Target, a DUF4936 family protein from Aquabacterium (possibly one domain of it): MRSLYVYYKVEPAQADALREAVYRWHQGLRNDMPGLVAALHQRADTAVPGPLTWMETYHFNGHPSAQAWAAFEQLLEAQAAGLPPGILGPRHVERFDRLHAARNHD

Starting nanobody (VHH): EVQLVESGGGLVQPGGSLRLSCAASGFTLLNYAMSWVRQAPGKGLEWIGRIGPLGNTKYNPSLQSLVTISRDNSKNTLYLQMNSLRAEDTATYYCARFNYPTETLDYWGQGTTVTVSS

Structure prediction before any mutation:
């Protein structure tokens, strides 16, 4: 299972509006992309004062091909340009393949 | 620059069918949700439906048996197939690009006019 992690710094004064826009964005994507799991996180140990650090997480309950993942990343980049202001600096992208997972039902 | 150009409108008899096209330039159609909207003379905008980036469609429930939205990625073109047309389907038909973060249609075409008349 591949997961995509997208992280960046956020201006605190603009964070509430940006968070709401990302929420609406993720809900719309899930409605149009069956099996997409999308979430937004904030780094817990942010120094004060200073910018926030956010991380978007994505995976699919299916097994998208490498080509489908590349298309999804291009889609995210294109649509992120439509977000309201608040992102400071670049949106960093990391890709991880799961090696194993502990089972909760065994 | 983002542009959307609708075509394929015209005069159609009741009971007929028509396929509208929307040619997109300045962006990759596949990366966005796209909508069709119509406006009958003297009336407000009526949402017809949306096709998502992966091809999933959603329709206005009152129209879903009459319309089909599709696209051709190699031509960067969106389509609206309409069947069993009636006089009340006379309208200007627009394609528009959906902006997920704001939940609005951010770019619109000029529209193409469909007249259903005997």
């Amino acid at each position: 299972m591949r997961s995509l992690y997208v992280y960046y710094k956020v201006e605190p004064a603009q964070a509430d509006a940006l968070r709401e826009a990302v929420y609406r964005w993720h809900q719309g994507l899930r409605n149009d992309m069956p099996g997409l799991v999308a979430a937004l996180h904030q780094r817990a140990d942010t120094a004060v004062p200073g910018p926030l650090t956010w991380m978007e997480t994505y995976h699919f309950n299916g097994h998208p091909s490498a080509q489908a993942w590349a298309a999804f990343e291009q889609l995210l980049e294109a649509q992120a340009a439509g977000l309201p202001p608040g992102i400071l600096g670049p949106r960093h992208v990391e890709r991880f393949d799961r090696l194993h997972a502990a089972r909760n039902h065994d | 620059e983002v542009q959307l150009v609708e075509s394929g409108g015209g005069l159609v008899q009741p009971g007929g069918s028509l396929r509208l096209s929307c040619a997109a330039s300045g962006f990759t159609l596949l990366n966005y949700a796209m909508s069709w909207v119509r406006q009958a003379p003297g009336k407000g905008l009526e949402w017809i439906g949306r096709i998502g980036p992966l091809g999933n469609t959603k329709y206005n429930p009152s129209l879903q048996s009459l319309v089909t939205i599709s696209r051709d990625n190699s031509k960067n073109t969106l389509y609206l197939q309409m069947n069993s047309l009636r006089a009340e389907d006379t309208a200007t038909y627009y394609c528009a690009r959906f902006n997920y973060p704001t939940e609005t249609l951010d770019y619109w075409g000029q529209g193409t006019t469909v007249t259903v008349s005997s």

The site was largely helical, spanning target residues A21 to P34 and Q74 to L83. Nonpolar side chains such as W25, L29, M33 and L75 lay among charged R24 and D32 and polar Q79. Numbering runs sequentially along each chain and follows no antibody scheme. All structures and binding effects were computed, not measured.

## Variant 1: L54M, P101Q

In the starting binder, L54 of CDR2 rested on target M33, while P101 of CDR3 touched target W25 and L83 and hydrogen-bonded to R24 through its backbone. Together, the swaps were predicted to strengthen binding, and both were kept. M54 and Q101 preserved those contacts, and Q101 added hydrogen bonds to the target backbone at Q79 and L83. These bonds may explain the gain, though neither swap was tested alone.

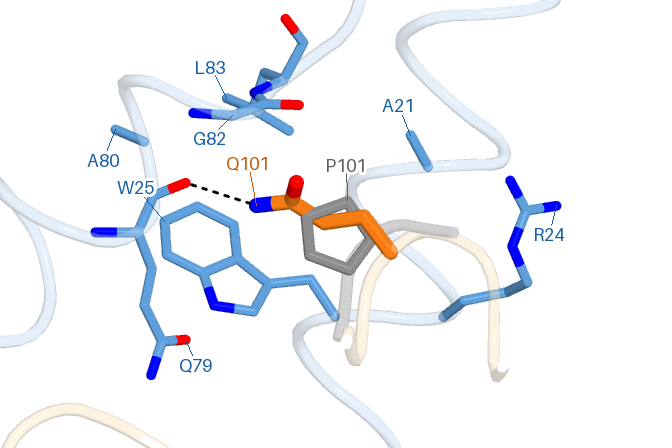
P101Q, with the old side chain gray, the new one orange, and target A21, R24, W25, Q79 and L83 among the residues in blue. Only one of the repeated predictions is pictured each time, with dashes for its possible hydrogen bonds; the text follows the consensus of the predictions, so the two can differ.

## Variant 2: N31I

Binder N31, in CDR1, lay against target L75 and A78, its backbone bonded to Q79. Predicted affinity fell with isoleucine, so asparagine stayed. I31 touched target Q74 and L75 but lacked the Q79 bond, and binder Q101 lost its bonds to target R24 and L83. The branched side chain may have unsettled the fit beyond its own loop.

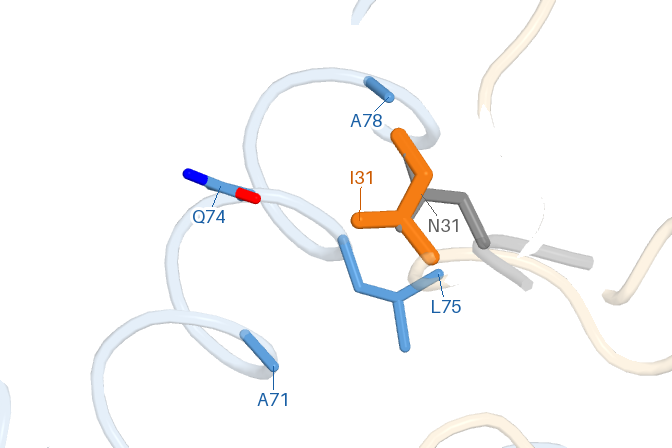
N31I beside target A71, Q74, L75 and A78.

## Variant 3: Y100I, Q101F

In CDR3, Y100 covered target W25, G28, L29, D32 and Q79 and hydrogen-bonded to D32, while Q101 engaged target R24, W25, Q79 and L83. The pair was predicted to weaken binding greatly and was dropped. No reliable binding geometry emerged, so contacts could not explain the loss.

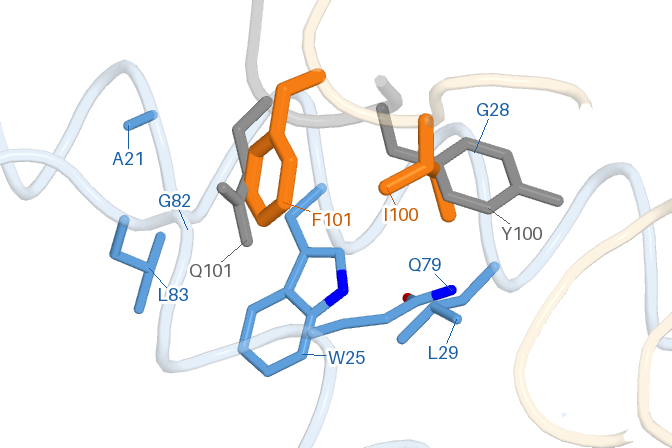
Y100I and Q101F with target W25, G28, L29, Q79 and L83.

## Variant 4: P53K, Y100K, Q101Y

The same CDR3 positions changed along with P53 of CDR2, which sat against target M33 and L75. Predicted affinity fell far below that of the best design so far. The binder could not be placed with confidence. Lysines would plausibly be costly against these largely nonpolar surfaces, but no swap was isolated.

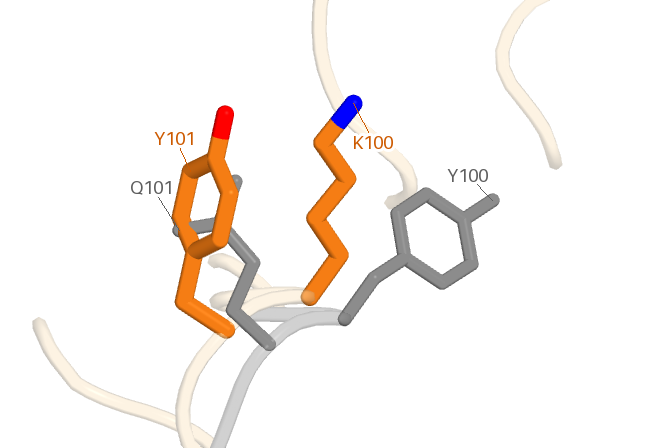
Y100K and Q101Y, with the old binder overlaid on the new pose and no target residue near enough to draw.

## Variant 5: Y32F

Binder Y32, in CDR1, leaned on target Q79. Removing its hydroxyl raised predicted affinity, and the swap was carried forward. F32 touched both A78 and Q79 of the target, and binder K58 gained a salt bridge to target D32. A plain ring may sit more comfortably beside the alanine's methyl group.

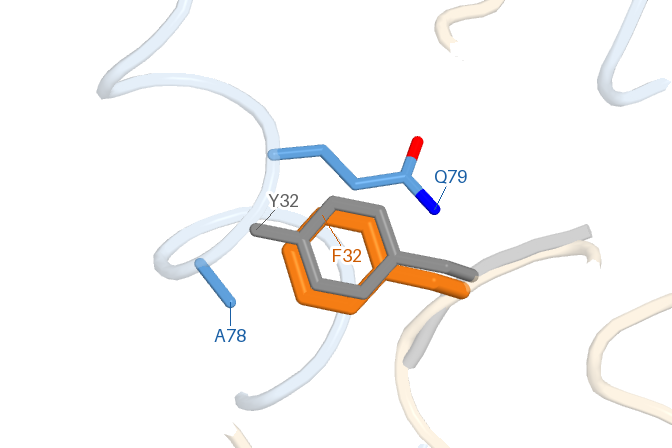
Y32F next to target A78 and Q79.

## Variant 6: L30S

L30 of CDR1 only grazed target L75. Serine was predicted to strengthen binding and joined the best design so far. It made equally little contact, and the salt bridge from binder K58 to target D32 disappeared, so the contacts did not explain the gain.

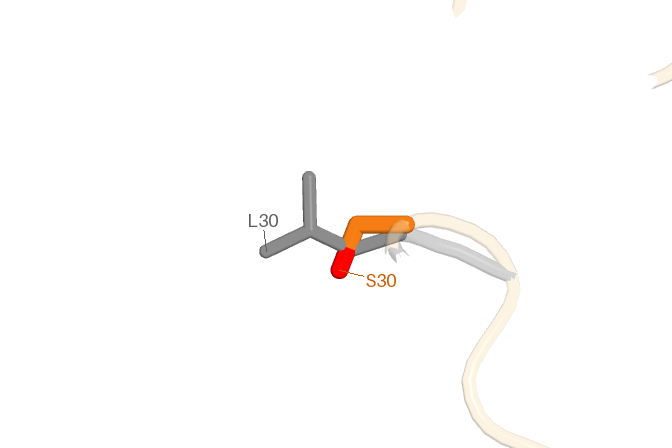
L30S, with no target residue close enough to show.

## Variant 7: N31I, A33K, R50Y

Binder N31 touched target L75, A78 and Q79. Target D32 was brushed by A33 of CDR1 and formed a salt bridge with R50 of CDR2. Predicted affinity fell steeply, and none of the swaps was kept. I31 lost target A78, while K33 took over the salt bridge and Y50 hydrogen-bonded to the same aspartate. This may have been a poor substitute for arginine, though N31I had already been unfavorable alone.

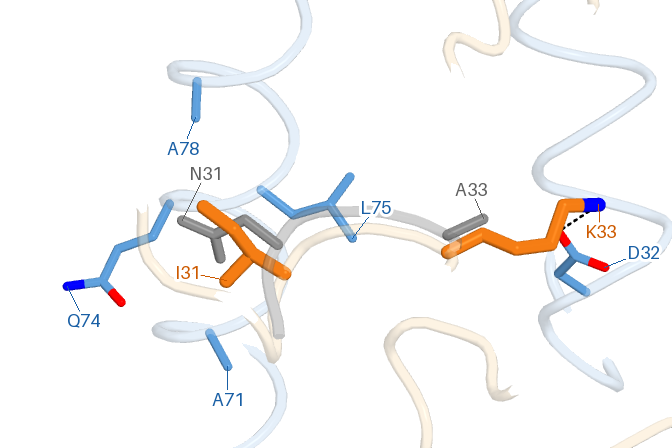
N31I and A33K near target D32, Q74, L75 and A78.

## Variant 8: N31W, N56K, Q101W

Binder N31 lay by target L75 and A78, and Q101 by target A21, W25 and L83. N56 of CDR2 touched target P34 and bonded to the backbone of D32. The combination was predicted to weaken binding and was set aside. W31 added target Q74, W101 added target V22 and P84, and K56 bonded to the backbone of target N31 instead. The broader contact gave no clear reason for the loss.

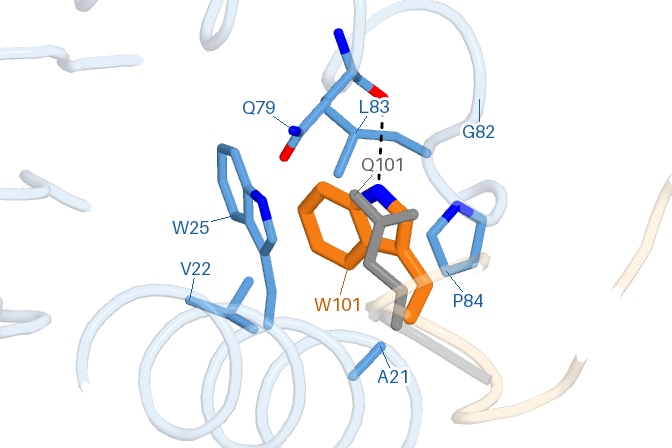
Q101W among target A21, V22, W25, L83 and P84.

## Variant 9: Q101R

Binder Q101 rested on target A21, W25 and L83, with hydrogen bonds to R24 and Q79. With arginine, predicted affinity fell sharply, so glutamine remained. R101 bonded to the backbone of target G82 but gave up A21 and both earlier bonds. A long, charged side chain probably suited this mostly nonpolar patch poorly.

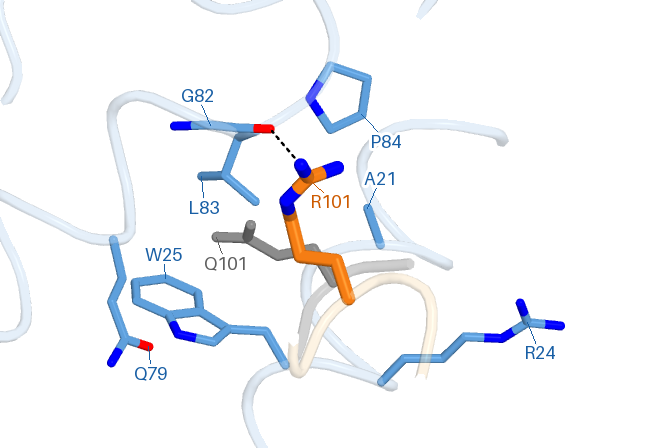
Q101R with target A21, R24, W25, Q79, G82 and L83.

## Variant 10: R50E, Y100Q

Binder R50 and Y100 both held target D32, by a salt bridge and a hydrogen bond respectively. Replacing them was predicted to weaken binding severely, and the variant was discarded. The binder shifted, E50 made no lasting contact, and Q100 reached only target W25 and G28. Charge repulsion from the aspartate and loss of the ring could both have contributed.

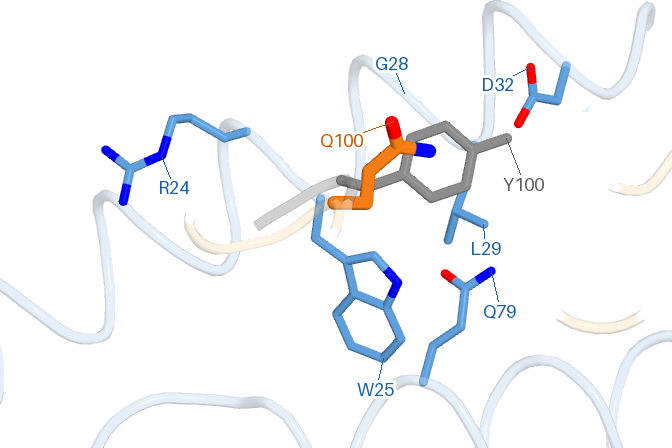
Y100Q facing target W25, G28, L29, D32 and Q79.

## Variant 11: N56L, T57L, Q101F

In CDR2, N56 touched target D32 and P34, while T57 had no stable partner. Binder Q101 lay on target A21, W25 and L83 and bonded to the Q79 backbone. Predicted affinity rose, and all three swaps were kept.

F101 spread over target A21, W25, Q79, G82 and L83 and retained the backbone bond to R24. L56 rested on target D32 and P34, L57 stayed free, and binder K58 gained a bond to the backbone of target N31. Better nonpolar packing was a likely cause, although no single swap could be credited. The result also suggested that phenylalanine was not the main problem in variant 3.

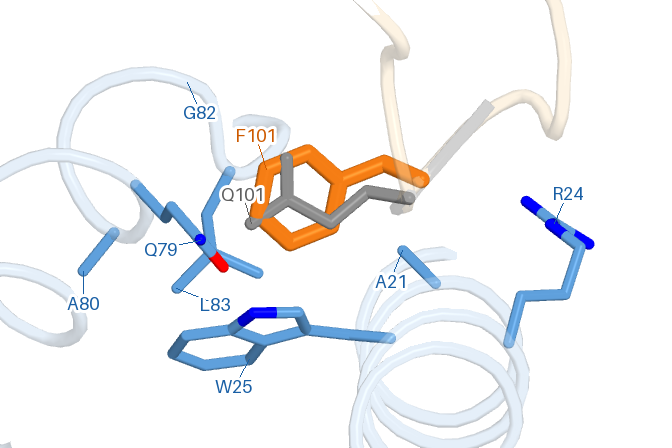
Q101F amid target A21, R24, W25, Q79, G82 and L83.

## Variant 12: P53H

Binder P53 now touched target D32, M33 and L75. Histidine was predicted to weaken binding and was not adopted. It kept the same partners, but binder L56 lost target D32 and P34, and K58 lost its bond to target N31. Proline's compact, rigid ring may have held CDR2 in shape for those neighbors.

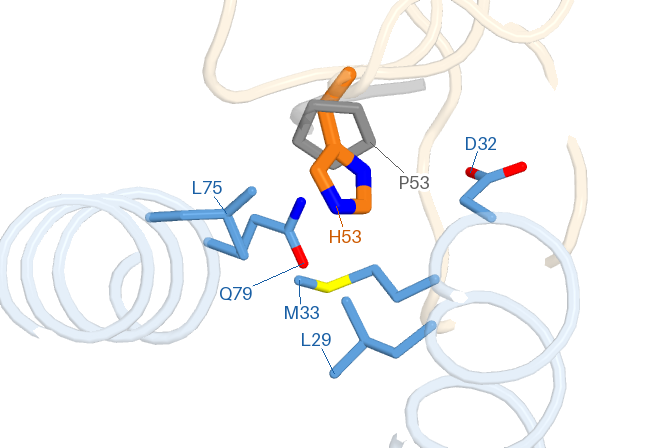
P53H against target L29, D32, M33, L75 and Q79.

## Variant 13: Y100I

Binder Y100 spanned target W25, G28, L29, D32 and Q79. This swap alone caused a large fall in predicted affinity, so tyrosine stayed. I100 kept the first three partners but lost Q79 and D32, including the hydrogen bond, and several CDR2 contacts went too. A nonpolar side chain apparently was not enough without tyrosine's reach and hydroxyl.

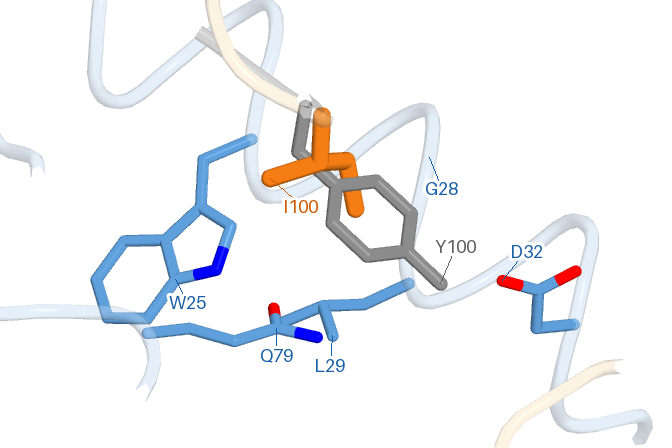
Y100I beside target W25, G28, L29, D32 and Q79.

## Variant 14: N31A, F32D, Y100W

Binder N31 and F32 together covered target Q74, L75, A78 and Q79, while Y100 bridged target D32 and Q79. The swaps were predicted to weaken binding drastically and were dropped. With no dependable model of the complex, the cause remained uncertain. A charge replacing the CDR1 ring and extra bulk in CDR3 were both plausible.

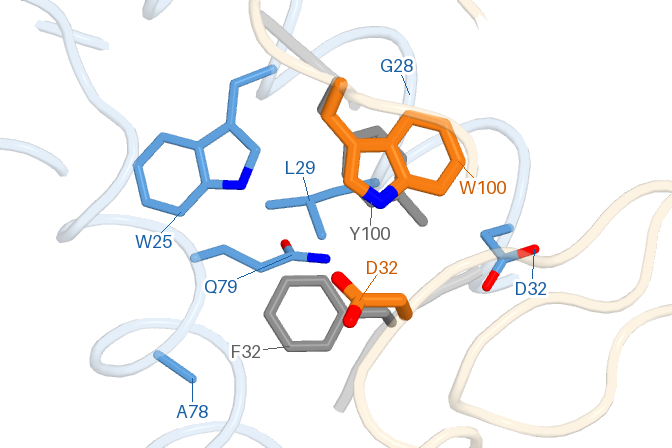
Y100W and F32D with target W25, G28, L29, D32, A78 and Q79.

## Variant 15: P53W, L56T, Y100S

Binder P53, L56 and Y100 all touched target D32, and also reached M33, P34 and W25 respectively. Predicted affinity fell heavily, leaving the best design so far unchanged. S100 retained only target W25, and T56 merely skimmed D32. W53 extended onto target G28 and L29, but apparently could not compensate by covering part of tyrosine's former surface.

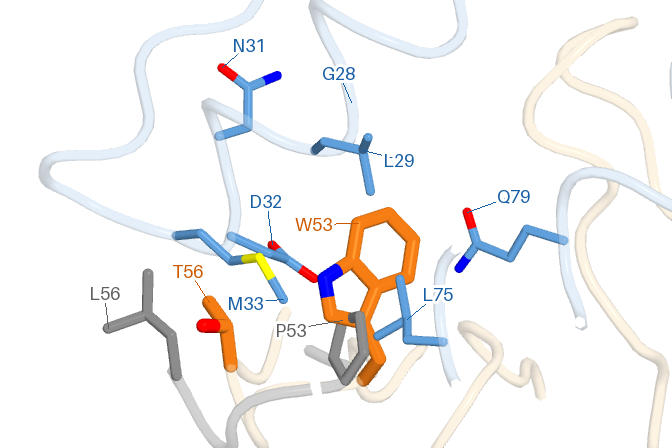
P53W and L56T near target G28, L29, D32, M33 and L75.

## Variant 16: G52S, Y100R

G52 of CDR2 made only faint contact with target D32, the hydrogen-bond partner of binder Y100. The pair was predicted to weaken binding greatly and was not kept. S52 pressed against that aspartate and R100 formed a salt bridge with it, but binder R50 lost its own. R100 also missed target L29 and Q79. The new charge pair seemed to displace an existing one at the cost of packing.

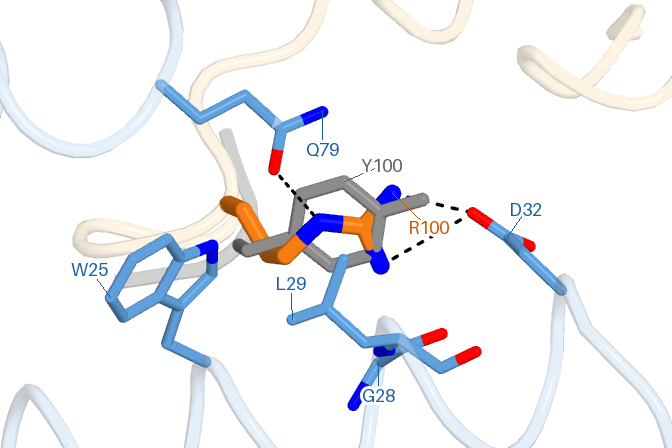
Y100R alongside target W25, G28, L29, D32 and Q79.

## The resulting design

Variant 11 ranked best overall, carrying L30S, Y32F, L54M, N56L, T57L and P101F, with predicted affinity far above that of the start.

Its sequence: EVQLVESGGGLVQPGGSLRLSCAASGFTLSNFAMSWVRQAPGKGLEWIGRIGPMGLLKYNPSLQSLVTISRDNSKNTLYLQMNSLRAEDTATYYCARFNYFTETLDYWGQGTTVTVSS

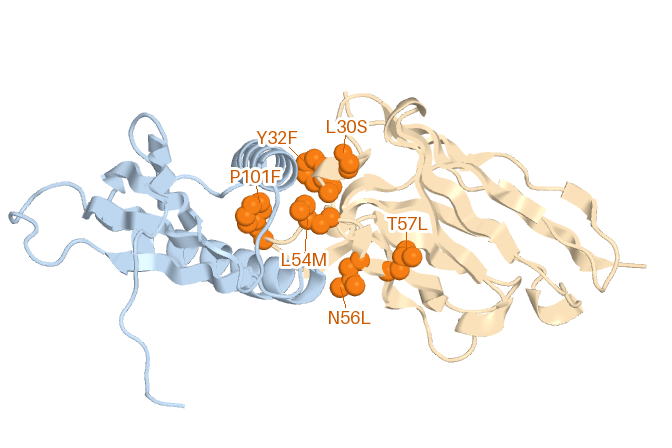
The final complex, with the target pale blue, the binder pale orange and the side chains changed from the start as orange spheres.

The predictions favored tyrosine at binder position 100, lying across target W25, G28, L29 and Q79 and bonding to D32. Every variant that replaced it fared far worse, although only isoleucine was tested alone. They also favored binder R50 as the salt-bridge partner of target D32, on evidence from combined swaps. Position 101 accepted glutamine or phenylalanine against target W25 and L83, with its backbone bonded to R24.

Around this core, the preferred binder had asparagine at 31 and phenylalanine at 32 against target A78 and Q79. Proline at 53 and nonpolar residues at 54 and 56 covered target M33, P34 and L75. The predictions argued against isoleucine at 31, histidine at 53, positive charge at 100 or 101, and trading the R50 salt bridge for a new one.